Biochemist: The target is a YchJ-like middle NTF2-like domain-containing protein from unclassified Planctomycetota, possibly just one domain of it. The binder is a nanobody, numbered sequentially rather than by an antibody scheme.

Target sequence: MNWPPNEECPCHSGTKYKRCCRPLHRGSAAETPAALMRSRFSAFACGLSRHVMDTTHPDGTAFEADRAAWERSIQTFSDGIEFAGLEILSSDIDGDEGHVSFRAMLLHAGKDASFTEHSRFLKEGGRWLYHSGTIE

Starting nanobody: QVQLQESGGGLVQPGGSLRLSCTASESIYILMSMGWYRQISGKERELVARINIFNDRIDYSDSVKGRFTITRDNTKNTVYLQMNSLKRGDTAVYYCNAKRRSLGVSEQIWGQGTQVTVSS

Computed backbone of the complex, before any changes:
């Protein structure tokens, strides 16, 4: 699915998709953990399951060896959720490790499914990857 | 933070029936799935039945197909496991399980378990 490049990015940054998450969805490396997190949020919203999978650290708890089942799981989540908002609460980088805390404002069948997550990111080979997180 | 409360276990004769229930402490709509696993003494915990909250797809293990039925009541945040034609091999601790996925996190939530004993 191709989100229109001139529309507001599905990550709710307020910036056009083509100037926000689209380059990362097209293969560019995220410069920060927060940028990667935004690109993963928008990938879920657009049904770009491969971006989510390809930006997941292989040693992280979110990594699944059965890629077909993993992709289907992401697609089911993407199809069932309205991605209504995203707020970055904090972000930091210490060398090759980063953390982002964020509030995802989600609806599932019109019901509130929002959550807050503290996420850990690792930089490998010059690119940030999502490692793990905890839901508040 | 989501907690699961099971009930309905007990002692029953072979061929008998039991109904288990499991209630989530929060809205079922924050979950991807709810269901039941069991641990037969000396064995690993195994799936019994699971319902996908997004699309109502149900998975049963082969050992219970045709005998067990999972259903849900969204207004009570509850799933039920109707267990018919029980066999001695169904004796186990039955655990309610729920799965919550976020933007990368996959979290499993477990109940404390309820004993089902099939004995003459």
């Amino acid at each position: 699915m191709n989100w229109p490049p001139n529309e507001e990015c599905p990550c709710h940054s307020g910036t056009k998709y083509k100037r926000c998450c689209r380059p990362l969805h097209r293969g560019s490396a995220a410069e920060t953990p927060a940028a990667l997190m935004r690109s993963r949020f928008s990938a879920f919203a657009c049904g770009l399951s491969r971006h989510v999978m390809d930006t997941t650290h292989p040693d992280g708890t979110a990594f699944e060896a059965d890629r077909a089942a993993w992709e289907r799981s992401i697609q089911t989540f993407s199809d069932g959720i309205e991605f209504a908002g995203l707020e970055i609460l904090s972000s930091d980088i210490d060398g090759d490790e980063g953390h982002v805390s964020f509030r995802a404002m989600l609806l599932h069948a019109g019901k509130d499914a929002s959550f807050t997550e503290h996420s850990r990111f690792l930089k490998e080979g010059g690119r940030w990857l999502y490692h793990s997180g905890t839901i508040e | 933070q989501v907690q699961l409360q099971e009930s309905g276990g007990g002692l029953v004769q072979p061929g008998g029936s039991l109904r288990l229930s499991c209630t989530a402490s929060e809205s079922i709509y924050i979950l991807m799935s709810m269901g039941w696993y069991r641990q037969i003494s000396g064995k690993e915990r195994e799936l019994v039945a699971r319902i996908n909250i997004f699309n109502d797809r149900i998975d049963y293990s082969d050992s219970v197909k045709g005998r067990f039925t999972i259903t849900r009541d969204n207004t009570k945040n509850t799933v039920y496991l109707q267990m018919n034609s029980l066999k001695r091999g169904d004796t186990a601790v039955y655990y309610c399980n729920a799965k919550r996925r976020s933007l990368g996190v996959s979290e499993q939530i477990w109940g404390q378990g309820t004993q089902v004993t099939v004995s003459s």

What is the site like?

Structural biologist: It is rich in nonpolar side chains. The target's helices supply F41, F44 and F77, its strands F102, F115 and I135, and its loops I81 and A113, with polar residues such as R40, H108 and E117 alongside. Every structure and binding effect we discuss is computed, not measured.

Biochemist: The starting nanobody is our parent sequence until a design beats it. What does Y29N in CDR1 do?

Structural biologist: It is predicted to impair binding severely. Y29 rests against target H108, A109 and K111 and makes a backbone hydrogen bond to H108. With asparagine, the nanobody cannot be placed reliably. The backbone bond should still be possible, so the lost aromatic surface is the likelier cause.

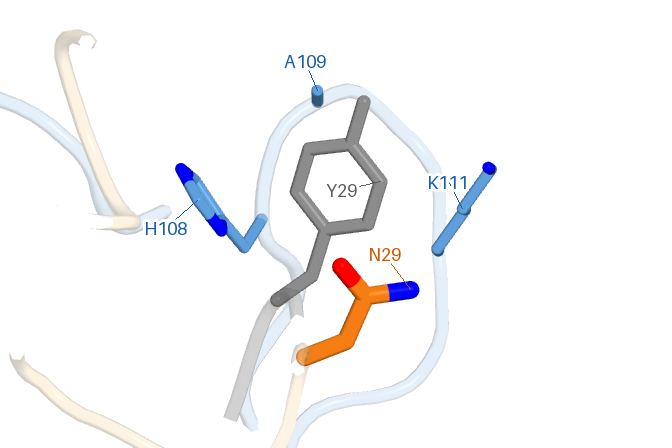
Y29N near target H108, A109 and K111, with the old side chain gray, the new one orange and target residues blue. Only one of the repeated predictions is pictured each time, with dashes for its possible hydrogen bonds; the discussion ignores those that don't recur across predictions.

Biochemist: How about R100F+L103R in CDR3?

Structural biologist: That design is expected to be a much weaker binder, and its position on the target is uncertain. In the parent sequence, R100 touches target I135, while L103 sits among target F41, F44, F102 and F115, with a backbone hydrogen bond to R40. Burying a charge among those rings is probably costly, though the pair doesn't isolate either edit.

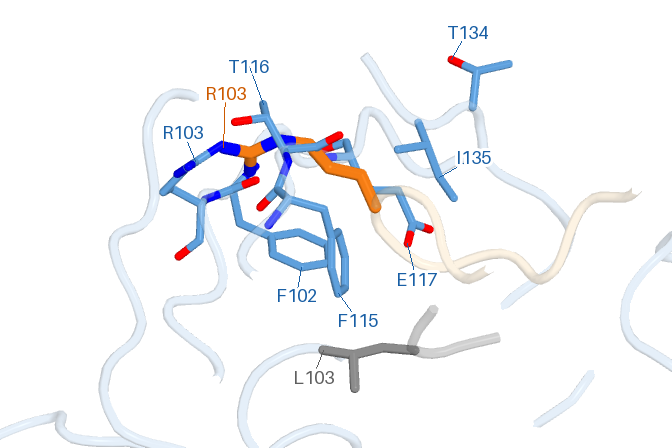
Binder edit L103R laid onto the earlier design's pose, near target F102, F115, E117 and I135.

Biochemist: And E107R, further along CDR3?

Structural biologist: It is computed to be highly unfavorable. E107 only grazes target I135, yet arginine leaves no dependable model of the complex. Reversing the charge might disturb the loop, but the contacts don't explain the result.

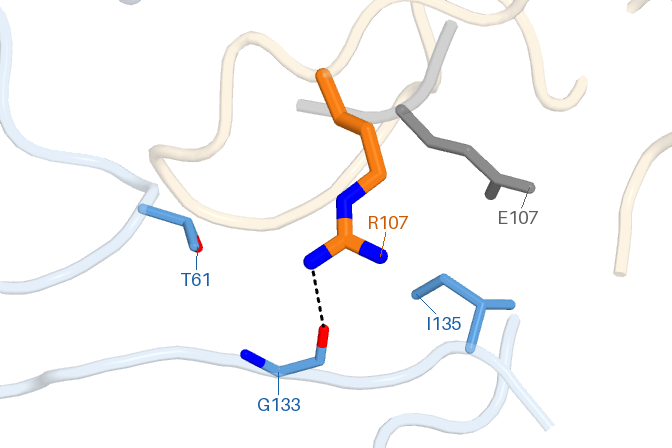
E107R with target T61, G133 and I135.

Biochemist: What happens with R101Y+S102I in the same loop?

Structural biologist: Predicted binding is about unchanged, so the parent sequence stays. R101 forms a salt bridge with target E64, hydrogen-bonds to S73 and leans on F77; tyrosine instead lies against I74 and F77. At binder position 102, isoleucine keeps serine's contacts with target F115 and I135 but loses its hydrogen bond to E117. Those polar bonds may be dispensable, or nonpolar contact may offset their loss.

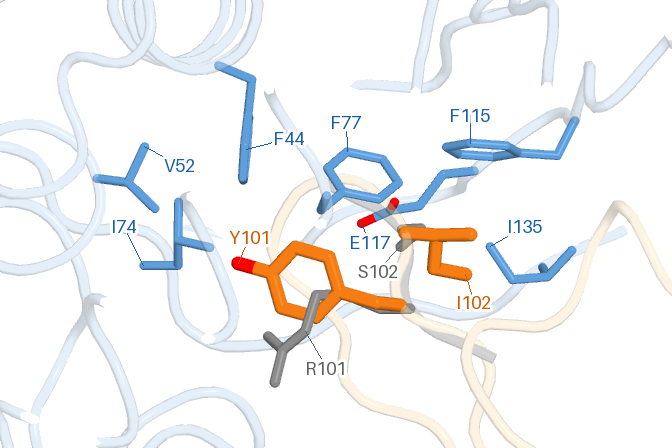
R101Y+S102I among target I74, F77, F115, E117 and I135.

Biochemist: What about F54L in CDR2?

Structural biologist: This edit is predicted to improve binding and enters the parent sequence. Leucine retains the ring's contacts with target T76, F77, I81 and H108, dropping G80, while binder Y29 loses touch with target A109. Lost contacts don't explain a gain, but perhaps the smaller nonpolar side chain fits more comfortably here.

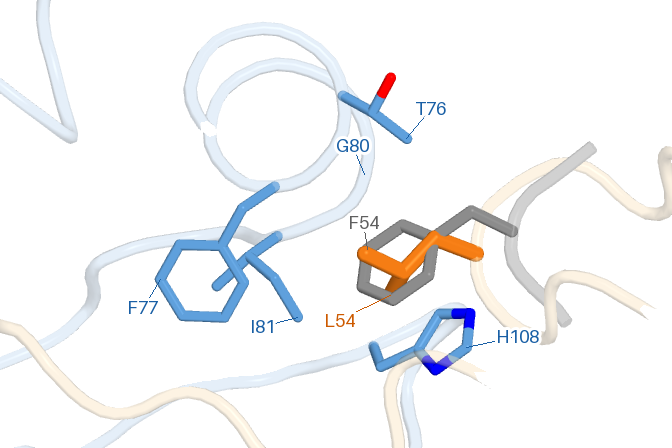
F54L beside target T76, F77, G80, I81 and H108.

Biochemist: How does V105P in CDR3 fare?

Structural biologist: On this parent sequence, it is computed to be very unfavorable. Valine lies against target G133 and I135, whereas the proline design finds no convincing placement. Proline restricts the backbone and removes its amide hydrogen, which this version of the loop may not accommodate.

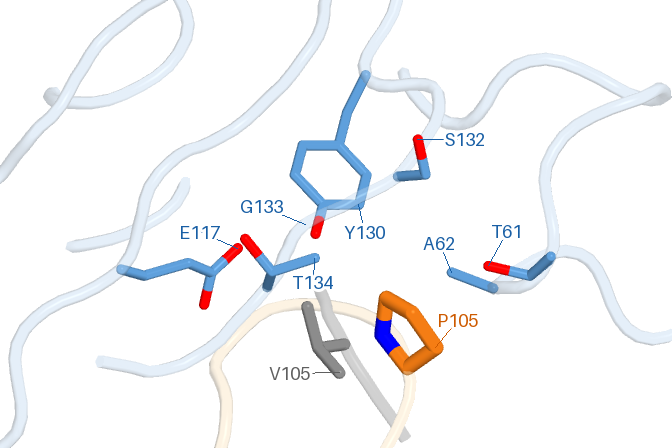
V105P near target E117, Y130 and G133.

Biochemist: And V105A+E107V?

Structural biologist: Together they are predicted to impair binding greatly. Alanine gives up target G133 and I135 and merely brushes Y130, while V107 skims target I135 as the glutamate does. Binder R101 also loses its salt bridge to target E64, and binder S102 its contact with target F115. Less bulk at 105 may let CDR3 shift, but either edit could contribute.

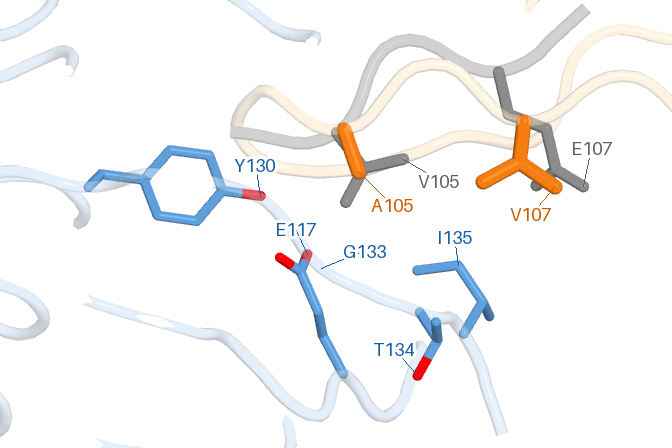
V105A+E107V with target Y130, G133 and I135.

Biochemist: Back in CDR1, what does M32E do?

Structural biologist: It is computed to be roughly neutral and isn't kept. Methionine touches target F77, while glutamate makes no lasting contact. That suggests the methionine contributes little here, and the new charge may simply stay clear of the interface.

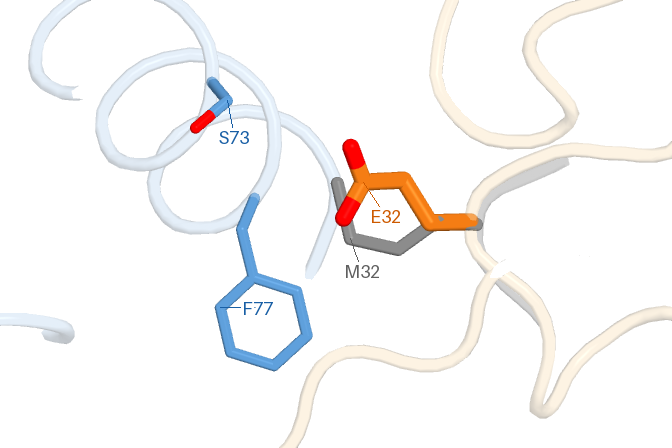
M32E near target S73 and F77.

Biochemist: What comes of R101Y+G104K in CDR3?

Structural biologist: This design is expected to be a far weaker binder. Y101 trades arginine's polar bonds for contacts with target I81, A113 and F115 and a hydrogen bond to H108, keeping F77. G104 only brushes target R40, A62, E117 and Y130, whereas lysine presses on A62 and Y130 and hydrogen-bonds to the G133 backbone.

Meanwhile, binder V105 reaches target F44, S73 and I74, binder L54 leaves target F77, and binder S102 loses target F115 and E117. The loop appears to rearrange, so new contacts need not mean a better fit. Since R101Y is tolerated alongside S102I, I suspect the glycine replacement, although no design isolates it.

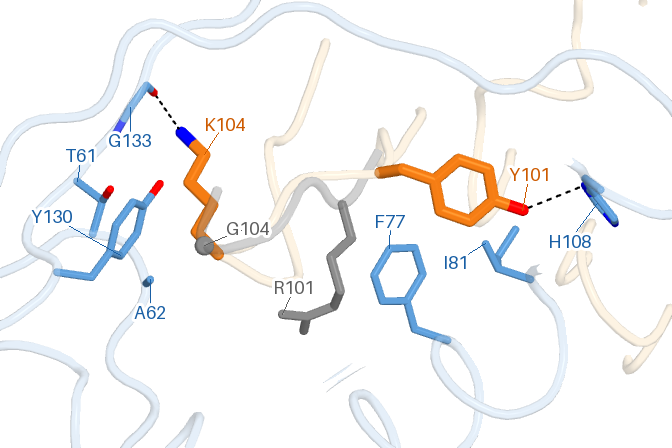
R101Y+G104K among target A62, F77, I81, H108, Y130 and G133.

Biochemist: What about L103E?

Structural biologist: It is predicted to impair binding sharply, leaving no trustworthy bound arrangement. Leucine occupies the cluster of target F41, F44, F102 and F115, where a carboxylate would shed water with little compensation. Together with the design containing L103R, this suggests that neither charge suits the pocket.

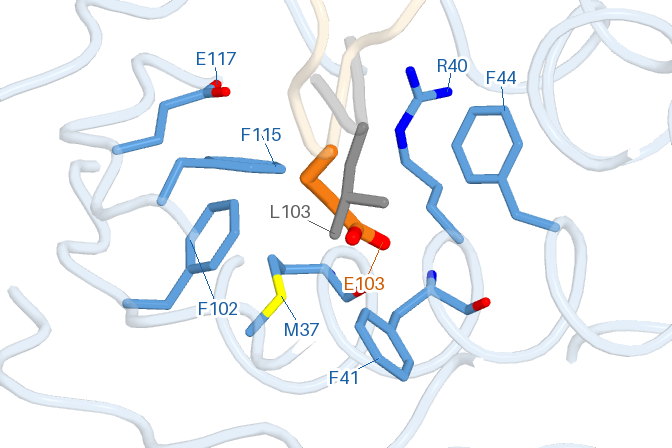
L103E with target R40, F41, F44, F102 and F115.

Biochemist: And Y29R+G104T, spanning CDR1 and CDR3?

Structural biologist: The pair is computed to be strongly unfavorable, with a complex too uncertain to assign contacts. It removes the ring lying against target H108 and K111, and adds a branched side chain where glycine skirts target R40, A62, E117 and Y130. Lost packing, crowding or both could be responsible.

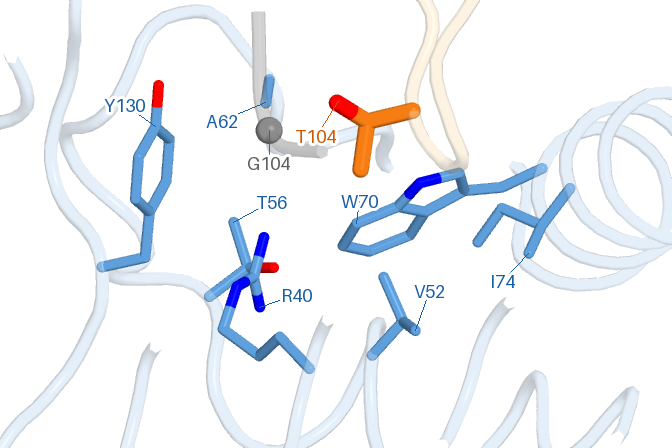
G104T laid onto the earlier design's pose, near target R40, A62 and Y130.

Biochemist: How does I30P in CDR1 do?

Structural biologist: The result is expected to be a much weaker binder. I30 contacts target A113, and with proline no reliable pose emerges. The cause could be losing that nonpolar contact or distorting the backbone next to binder Y29.

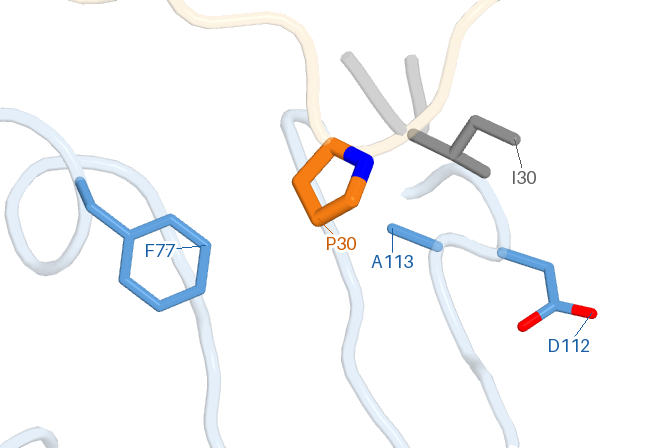
I30P near target F77, D112 and A113.

Biochemist: What does V105P+E107V give?

Structural biologist: It is predicted to impair binding heavily. In the parent sequence, V105 meets target G133 and I135, and E107 scarcely reaches I135; the new design has no well-defined placement. V105P alone behaves similarly, so E107V evidently doesn't rescue it.

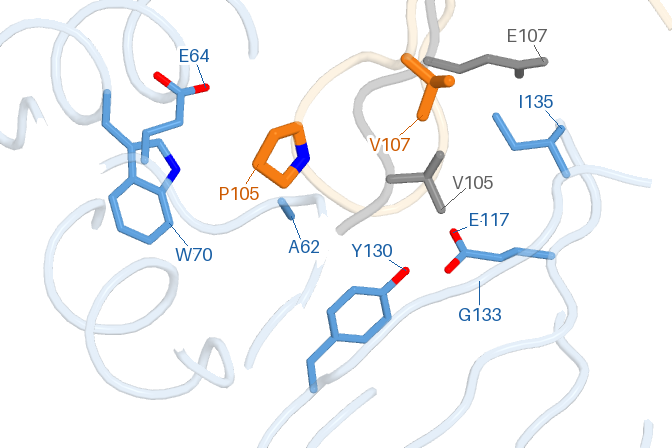
V105P+E107V laid onto the earlier design's pose, near target E117, Y130, G133 and I135.

Biochemist: And R101I?

Structural biologist: That edit is computed to be favorable and joins F54L in the parent sequence. Isoleucine gives up the bonds to target E64 and S73, keeps F77 and adds I81 and H108. Binder Y29 regains target A109 and binder L103 gains target F77, although binder S102 loses target F115, E117 and I135. A compact nonpolar side chain seems to suit this patch better than arginine, whose polar bonds must compete with water.

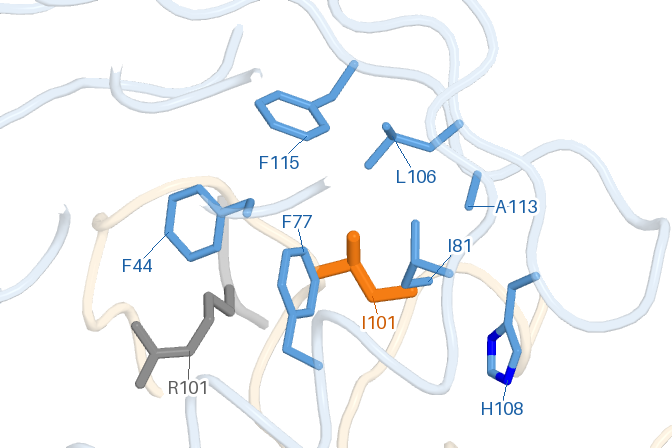
R101I among target F44, F77, I81 and H108.

Biochemist: What about its neighbor, R100V?

Structural biologist: It is predicted to impair binding, so arginine stays. R100 reaches target I135, but valine holds no consistent contact. Binder S102 picks up target I135, while binder I101 loses target I81. Arginine's length may be what matters, since it makes no salt bridge to the target.

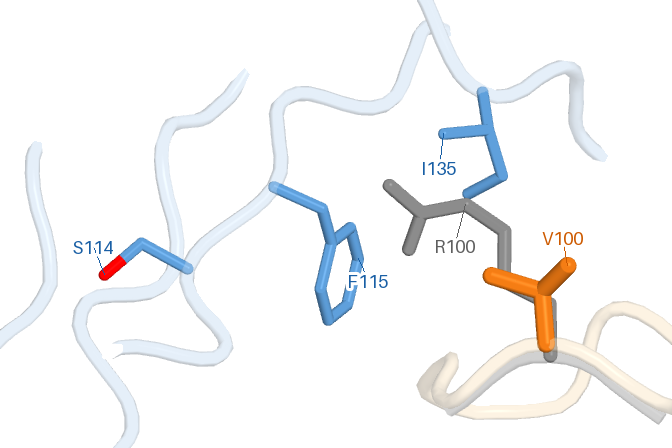
R100V near target S114, F115 and I135.

Biochemist: How does I53L+V105P, in CDR2 and CDR3, fare?

Structural biologist: This design is expected to be a stronger binder, and both edits are kept. L53 preserves the backbone hydrogen bond to target H108 but loses isoleucine's packing against it. P105 contacts target E117 and G133, just as valine does in the parent sequence carrying R101I. These contacts don't account for the gain, and neither edit can take sole credit. Given proline's earlier results, R101I or I53L may create a setting that accommodates it.

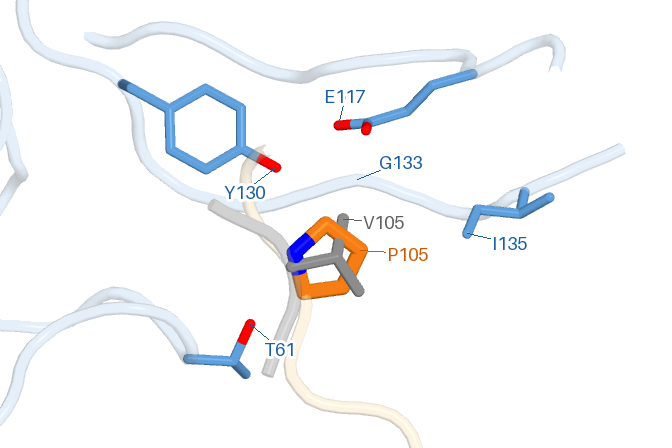
V105P with target E117, Y130, G133 and I135.

Biochemist: Which design is best overall?

Structural biologist: The one carrying I53L+F54L+R101I+V105P. It is expected to be a far stronger binder than the starting nanobody, and its interface is predicted with confidence.

Final sequence: QVQLQESGGGLVQPGGSLRLSCTASESIYILMSMGWYRQISGKERELVARINLLNDRIDYSDSVKGRFTITRDNTKNTVYLQMNSLKRGDTAVYYCNAKRISLGPSEQIWGQGTQVTVSS

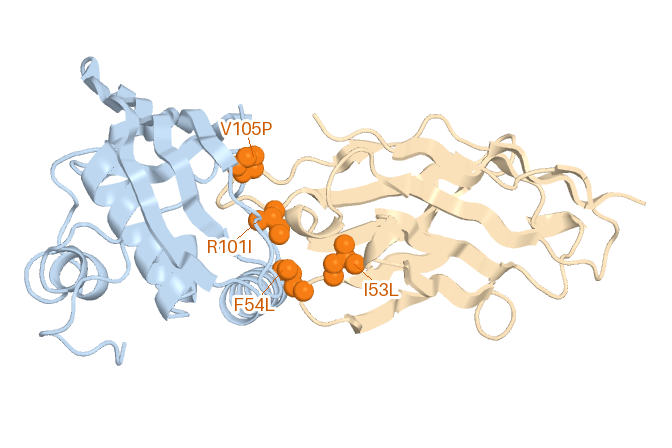
The whole final complex, with the target pale blue, the binder pale orange and the side chains from I53L+F54L+R101I+V105P as orange spheres.

Biochemist: So what does this target want from a binder?

Structural biologist: The predictions favor medium-sized nonpolar side chains at the center. Binder L103 sits among target F41, F44, F77, F102 and F115, while binder L54 and I101 share the patch formed by target F77, I81 and H108. Around these, they favor an aromatic Y29 against the target's H108 loop and a long R100 reaching target I135. Binder positions 29 and 53 also provide backbone hydrogen bonds to target H108.

On the binder, the predictions argue against charge at 103, proline at 30 and arginine at 107. Keeping G104 and avoiding alanine at 105 look prudent, though that evidence comes only from paired edits. Proline at 105 appears in a favored design only alongside L53 and I101, so it is best carried with them.